Designing a minibinder against a Flavobacteriales four helix bundle

The target was a four helix bundle protein from Flavobacteriales, or possibly one domain of it. Its binding site lay almost entirely on helices, where leucine, isoleucine and valine side chains sat among glutamates and lysines.

Target sequence: MKCNLEVWEVAHQLTIEVYELTKSFPKEELYGLTSQVRRSVSSVPTNIIEGQARQYKKEYIQFLYIAKGSIEETNYHLFLAKDLAYITEEQYLEL

The starting design was a minibinder of 82 residues that met the target with two helices: DDEEDEEDDLDDEEDEKEILRMLGVILMAIFLILAAVLEFRKRDGDDDGDDDDRKEKKKERKKLIKKIIKKYLKLNEDFNKL

The two are predicted to dock like this:
């Protein structure tokens, strides 16, 4: 059973959706919040792949913790975007 | 000098359990953010042209997310059987 492939696929999909979402951010954020959230979200699938390619399970665990940290960073950036009114609070809550 | 082999086997099983636990935590976190992001995109207001194609693509995305959750729940079930 290849559950790590399934997690990678969802992480990749999230990366795509964040890239599309941030197209609507103000252009003055292009090298600020937009760049930062795009970087943090793309690190999630990247670290899963890198850990998965390692020889030892303890190495994979380390990369999974790094991926989790990138998720938390992404979540903060999206929360900040909500508080700055780049995305609506109603959309954030109805999930 | 033969006790170390038993310790290494138990350590490897604990590492495998930790990997599965971390994958589950990561998957749940990604799903929550992904669901939020998909709803944020709906407020875009640029759906004046290709509404049927866009609605179908959003439907396919939500179906994909649901399939992945089902697989995660099945994996969690299989882990509990061991």
């Amino acid at each position: 059973m290849k559950c790590n492939l399934e997690v990678w696929e969802v992480a990749h999909q999230l990366t795509i959706e964040v890239y599309e979402l941030t197209k609507s951010f103000p252009k003055e954020e292009l090298y600020g919040l937009t760049s930062q959230v795009r970087r943090s979200v793309s690190s999630v699938p990247t670290n899963i792949i890198e850990g998965q390619a390692r020889q030892y399970k303890k190495e994979y665990i380390q990369f999974l913790y790094i991926a989790k940290g990138s998720i938390e960073e992404t979540n903060y950036h999206l929360f900040l975007a909500k508080d700055l009114a780049y995305i609506t609070e109603e959309q954030y809550l109805e999930l | 000098d033969d006790e170390e082999d038993e310790e290494d086997d138990l350590d490897d099983e604990e590492d495998e359990k930790e990997i599965l636990r971390m994958l589950g935590v990561i998957l749940m976190a990604i799903f929550l953010i992904l669901a939020a992001v998909l709803e944020f995109r709906k407020r875009d207001g640029d759906d004046d042209g290709d509404d049927d194609d866009r609605k179908e693509k959003k439907k396919e995305r939500k179906k994909l997310i649901k399939k992945i959750i089902k697989k995660y729940l099945k994996l969690n079930e299989d882990f509990n059987k061991l």

All structures and effects on binding came from computational prediction, and none was measured. Each trial applied one or more mutations to the template, meaning the best design so far, and was judged against it.

The first trial made p.Leu34Lys in binder helix 1, where the leucine rested against target Gln13, Leu14 and Glu17. For this variant, the predicted affinity declined, and the template was kept. The lysine formed a salt bridge with target Glu17 but gave up the packing, and binder Leu38, Phe40 and Arg41 also lost contacts. An ion pair was apparently a poor exchange for nonpolar cover over target Leu14.

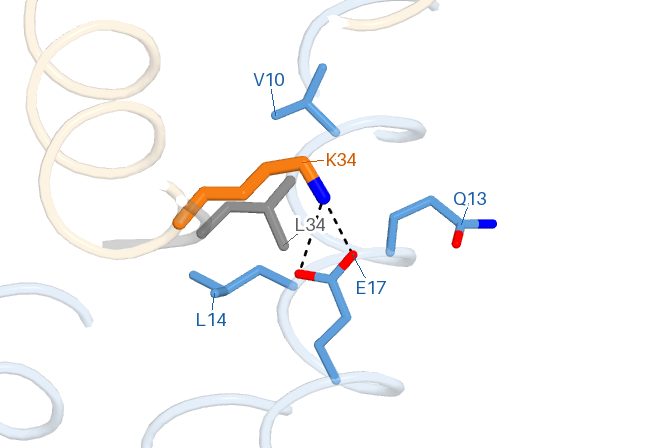
The p.Leu34Lys site with target Val10, Gln13, Leu14 and Glu17, showing the old side chain in gray, the new one in orange and target residues in blue. Throughout, dashed lines are the polar contacts of just the one model drawn; the description keeps to bonds found in a majority of the models.

The second trial made p.Asp11Trp/p.Glu18Arg in helix 1. Binder Asp11 paired with target Lys58, while binder Glu18 lay against target Ile61 and hydrogen bonded to Tyr65. Carrying both mutations, the design was predicted to bind far more weakly and was discarded. It could not be placed reliably on the target. Removing two acids and adding a base near target lysines may have spoiled the charge match, but the mutations were not tested separately.

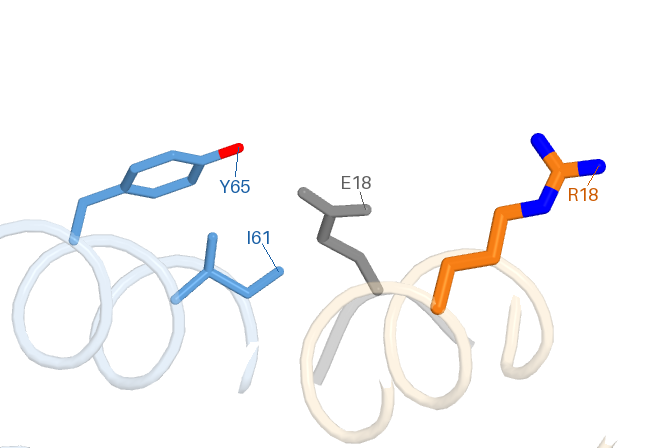
The p.Glu18Arg mutation, laid onto the earlier design's pose, with target Ile61 and Tyr65.

The third trial made p.Arg41Tyr/p.Asp48Gln/p.Lys71Val. Binder Arg41, in helix 1, touched target Glu17 and Glu20, forming a salt bridge with the former. In binder helix 2, Asp48 had no lasting contact and Lys71 paired with target Glu6. Taken together, the mutations appeared to favor binding in the prediction, and the variant became the template. Binder Val71 still touched target Glu6, while Tyr41 and Gln48 had no steady partners. Elsewhere, binder Leu64 reached target Val10, and binder Lys67 gained contacts with target Glu6 and Glu9. Helix 2 may have settled better, though no single mutation could be credited.

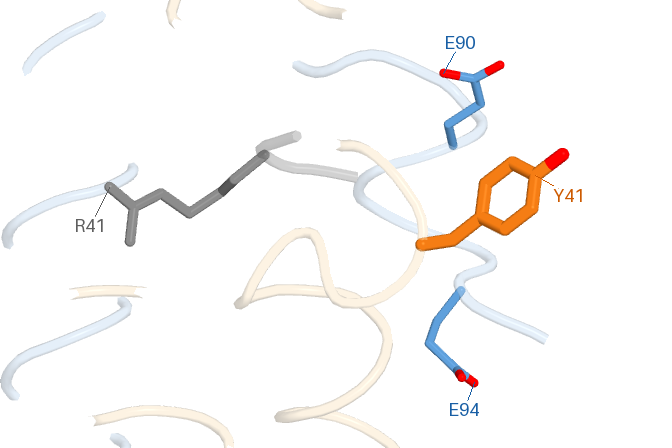
The p.Arg41Tyr site with target Glu90 and Glu94, the old binder laid onto the new pose.

The fourth trial made p.Ile26Lys/p.Ile68Leu. Binder Ile26, in helix 1, nestled among target Leu64, Lys68 and Ile71, and binder Ile68, in helix 2, met target Val10. For this variant, the computed affinity fell sharply, so the template stayed. No dependable binding arrangement emerged. Burying a positive charge beside a target lysine was the likelier cause, although the leucine could have contributed.

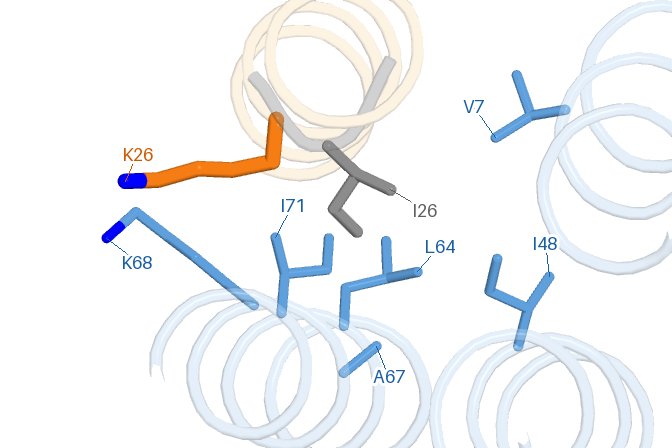
The p.Ile26Lys mutation, laid onto the earlier design's pose, with target Val7, Leu64, Lys68 and Ile71 among its neighbors.

The fifth trial made p.Asp53Lys at a helix 2 position with no steady target partner. Carrying it, the binder was predicted to be about as strong as the template, which was retained. The lysine found no partner either, probably explaining why a charge reversal mattered so little.

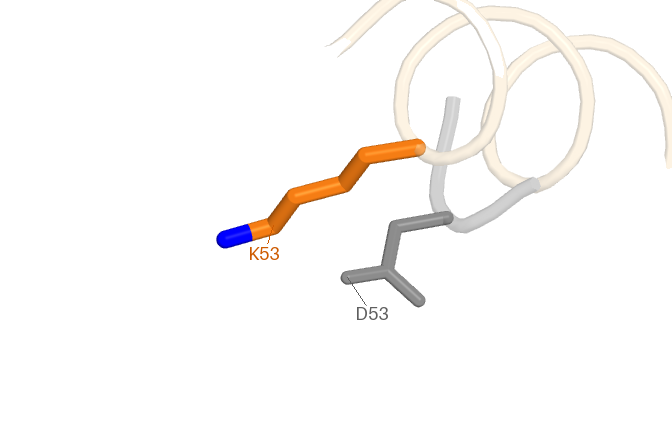
The p.Asp53Lys site, with no target residue near enough to draw.

The sixth trial made p.Leu64Phe in helix 2, where the leucine touched target Val10 and Gln13. Taken on its own, the mutation appeared neutral for predicted binding and was not kept. The ring held both contacts and reached target Leu14, while binder Lys67 lost touch with target Glu6. There seemed to be room for bulk but little reward.

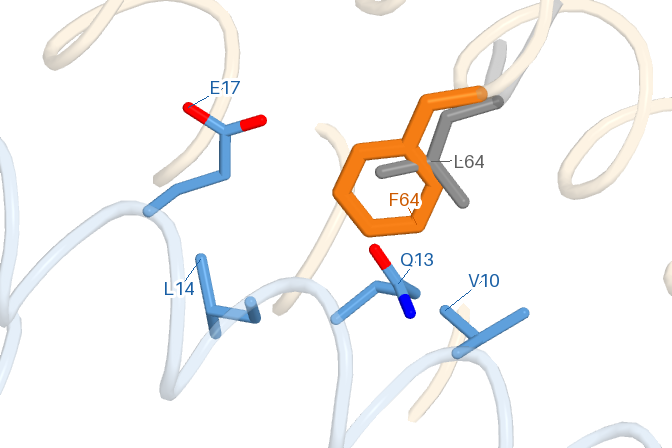
The p.Leu64Phe site with target Val10, Gln13, Leu14 and Glu17.

The seventh trial made p.Lys67Arg/p.Val71Asn in helix 2. Binder Lys67 lay across target Glu6 and Val10 and paired with Glu9, and binder Val71 touched target Glu6. For this variant, the modelled affinity declined, and the template stood. Neither new residue held a steady contact, and binder Leu64 and Lys74 lost packing. Contacts gained elsewhere suggested that the helix had shifted, but either mutation could have been responsible.

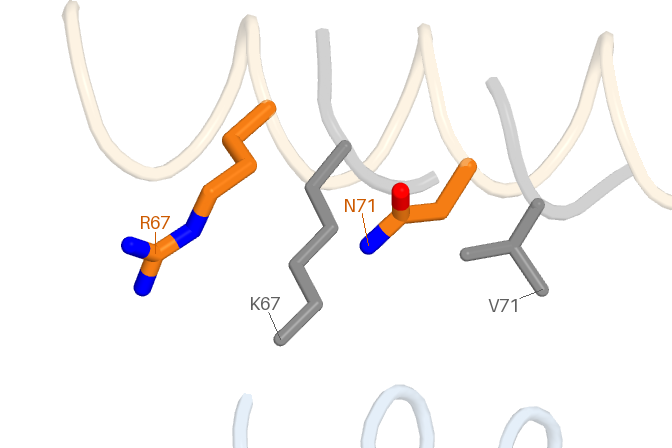
The p.Lys67Arg/p.Val71Asn sites, with the old binder laid onto the new pose.

The eighth trial made p.Arg61Ile in helix 2, replacing an arginine that formed a salt bridge with target Glu17. Carrying it, the design was predicted to be a stronger binder and became the template. The isoleucine only grazed target Glu17, and binder Glu60 came near that like charge. However, binder Leu27 regained packing with target Val7, and binder Arg43 paired with target Glu90. The local contacts did not explain the gain, which may have reflected better seating overall.

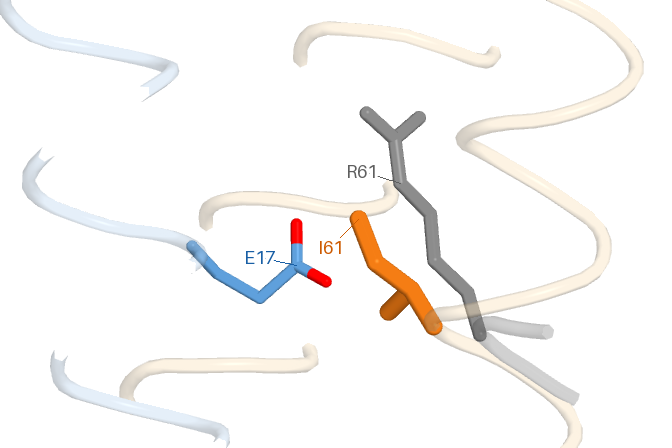
The p.Arg61Ile site with target Glu17.

The ninth trial made p.Leu20Val/p.Val37Ala in helix 1. Binder Leu20 touched target Met1, and binder Val37 just brushed target Leu21. Taken together, the mutations appeared to disfavor predicted binding and were dropped. Binder Val20 kept its partner, but Ala37 had none, and the bridge from binder Arg43 to target Glu90 disappeared. Lost reach toward target Leu21 was a plausible cause, though not an isolated one.

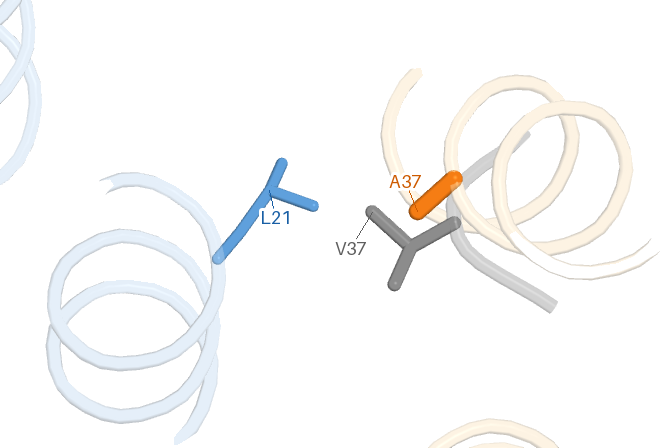
The p.Val37Ala site with target Leu21.

The tenth trial made p.Leu23Ala/p.Phe40Met/p.Leu75Thr. In helix 1, binder Leu23 touched target Asn4, Val7 and Leu64, and binder Phe40 touched target Leu21, Ile87 and Gln91. Binder Leu75, in helix 2, met target Cys3. For this variant, the predicted affinity held steady, and the template was unchanged. The alanine skimmed target Val7, the methionine lay against target Lys82, and the threonine stayed on target Cys3. New packing elsewhere, including binder Ile30 on target Ile71, may have offset the losses.

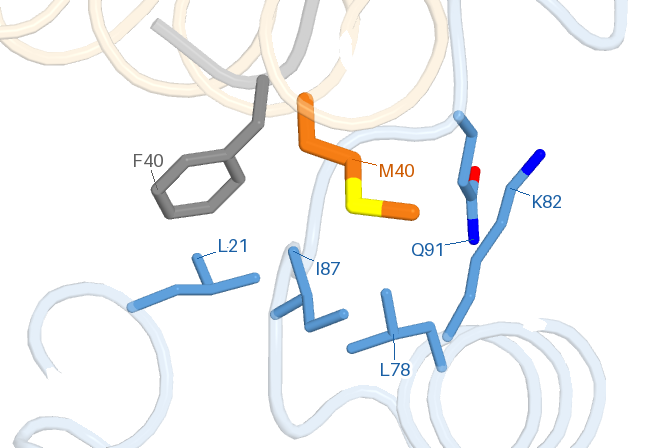
The p.Phe40Met site with target Leu21, Leu78, Lys82, Ile87 and Gln91.

The eleventh trial made p.Lys74Ala in helix 2, where the lysine touched target Cys3 and paired with Glu6. Carrying it, the design was expected to bind much like the template and was not adopted. The alanine lost the salt bridge and scarcely reached target Cys3. That ion pair was probably worth little, as is common where water competes for the charges.

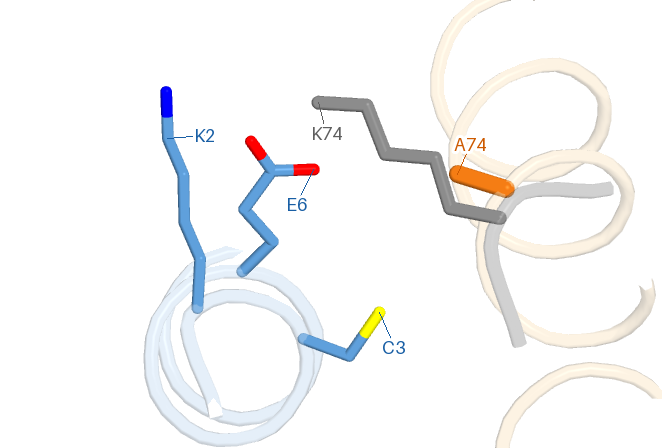
The p.Lys74Ala site with target Lys2, Cys3 and Glu6.

The twelfth trial made p.Asp15Leu in helix 1. The aspartate lay against target Lys57, Lys58 and Ile61 and formed a salt bridge with Lys58. Taken on its own, the mutation appeared neutral for computed binding and was set aside. Leucine preserved the packing, while the bridges from binder positions 11 and 15 to target Lys58 vanished. Added nonpolar surface may have compensated for them.

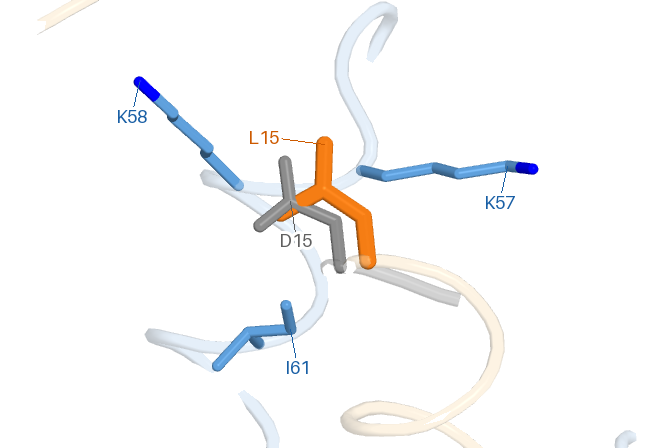
The p.Asp15Leu site with target Lys57, Lys58 and Ile61.

The thirteenth trial made p.Ile33Val/p.Val37Ile in helix 1. Binder Ile33 touched target Leu14 and Thr74, while binder Val37 only just reached target Leu21. For this variant, the predicted affinity improved, and it became the template. Binder Val33 met target Leu14 and Asn75, and binder Ile37 now packed against target Leu21. Binder Ile30 also gained target Ile71, and binder Phe40 gained target Leu78 and Ala81. Moving one carbon's worth of bulk along by a helical turn seemed to improve the fit. This agreed with the ninth trial, although position 37 was never changed alone.

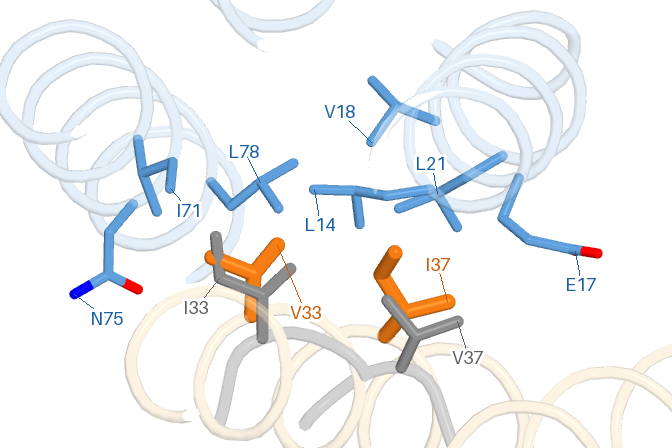
The p.Ile33Val/p.Val37Ile sites with target Leu14, Glu17, Val18, Leu21, Ile71, Asn75 and Leu78.

The fourteenth trial made p.Ile19Gln/p.Lys74Leu. Binder Ile19, in helix 1, sat against target Lys57, Tyr60 and Ile61, and binder Lys74, in helix 2, paired with target Glu6. Carrying both mutations, the binder was predicted to be far weaker than the template and was rejected. Its placement was too uncertain to assign contacts. Since position 74 had tolerated alanine, suspicion fell mainly on the polar glutamine in a largely nonpolar patch.

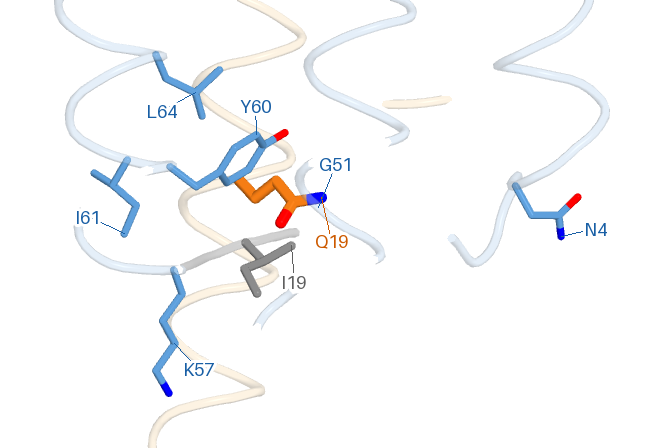
The p.Ile19Gln site with target Asn4, Gly51, Lys57, Tyr60, Ile61 and Leu64.

The fifteenth trial made p.Lys74Arg, again replacing the helix 2 partner of target Glu6. Taken on its own, it appeared to leave predicted binding about the same, and the template remained. Arginine kept the salt bridge and touched target Cys3, but approached the like charge of target Lys2. As with alanine, the position seemed to matter little.

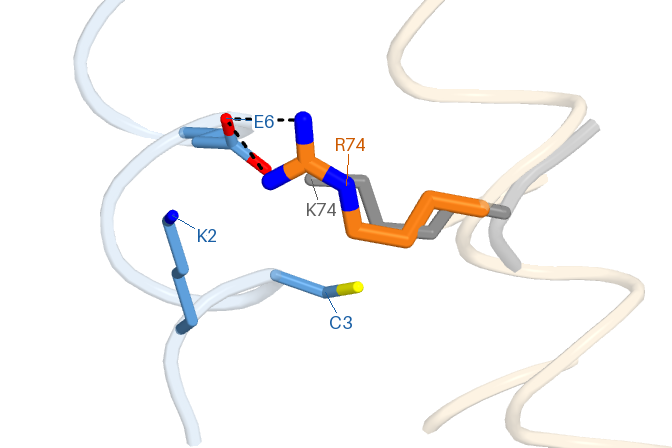
The p.Lys74Arg site with target Lys2, Cys3 and Glu6.

The sixteenth trial made p.Met22Arg in helix 1, where the methionine lay among target Leu64, Tyr65 and Lys68. For this variant, the modelled affinity dropped steeply, and the mutation was not carried forward. The prediction gave no trustworthy complex. Arginine probably paid both for burying its charge and for approaching target Lys68.

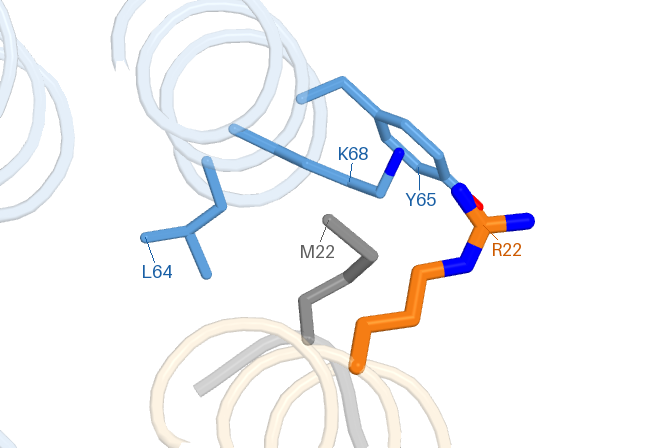
The p.Met22Arg mutation, laid onto the earlier design's pose, with target Leu64, Tyr65 and Lys68.

The best design was therefore the template from the thirteenth trial, carrying p.Ile33Val/p.Val37Ile/p.Arg41Tyr/p.Asp48Gln/p.Arg61Ile/p.Lys71Val. It was predicted to bind far better than the starting design, with a confidently modelled interface.

Final sequence: DDEEDEEDDLDDEEDEKEILRMLGVILMAIFLVLAAILEFYKRDGDDQGDDDDRKEKKKEIKKLIKKIIKVYLKLNEDFNKL

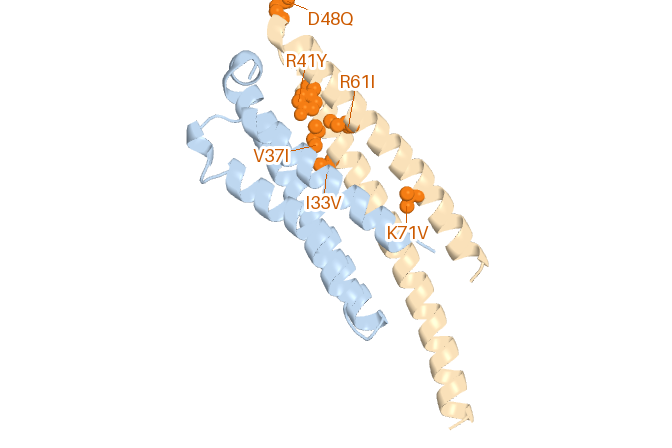
The whole final complex, with the target in pale blue, the binder in pale orange and side chains that differ from the start as orange spheres.

Overall, the predictions favored a continuous nonpolar stripe on binder helix 1. Binder Ile19, Met22 and Ile26 covered the target from Lys57 to Ile71, and binder Ile30, Val33, Leu34 and Ile37 extended the stripe over target Val10, Leu14 and Leu21. Single mutations supported nonpolar side chains at binder positions 22 and 34, while the case for 19, 26 and the pairing of Val33 with Ile37 rested on combined changes. On binder helix 2, the favored design had Ile61 near target Glu17, Lys67 paired with target Glu9 and Val71 against target Glu6.

Acidic residues early in helix 1 appeared to suit target Lys57 and Lys58, although the salt bridges at binder positions 15 and 74 were dispensable, and extra bulk at 64 brought no gain. What the predictions disfavored was charged or polar side chains within the stripe, even where a salt bridge was on offer, along with the paired changes that shortened binder residues 20 and 37, replaced Lys67 and Val71, or removed the acids at 11 and 18.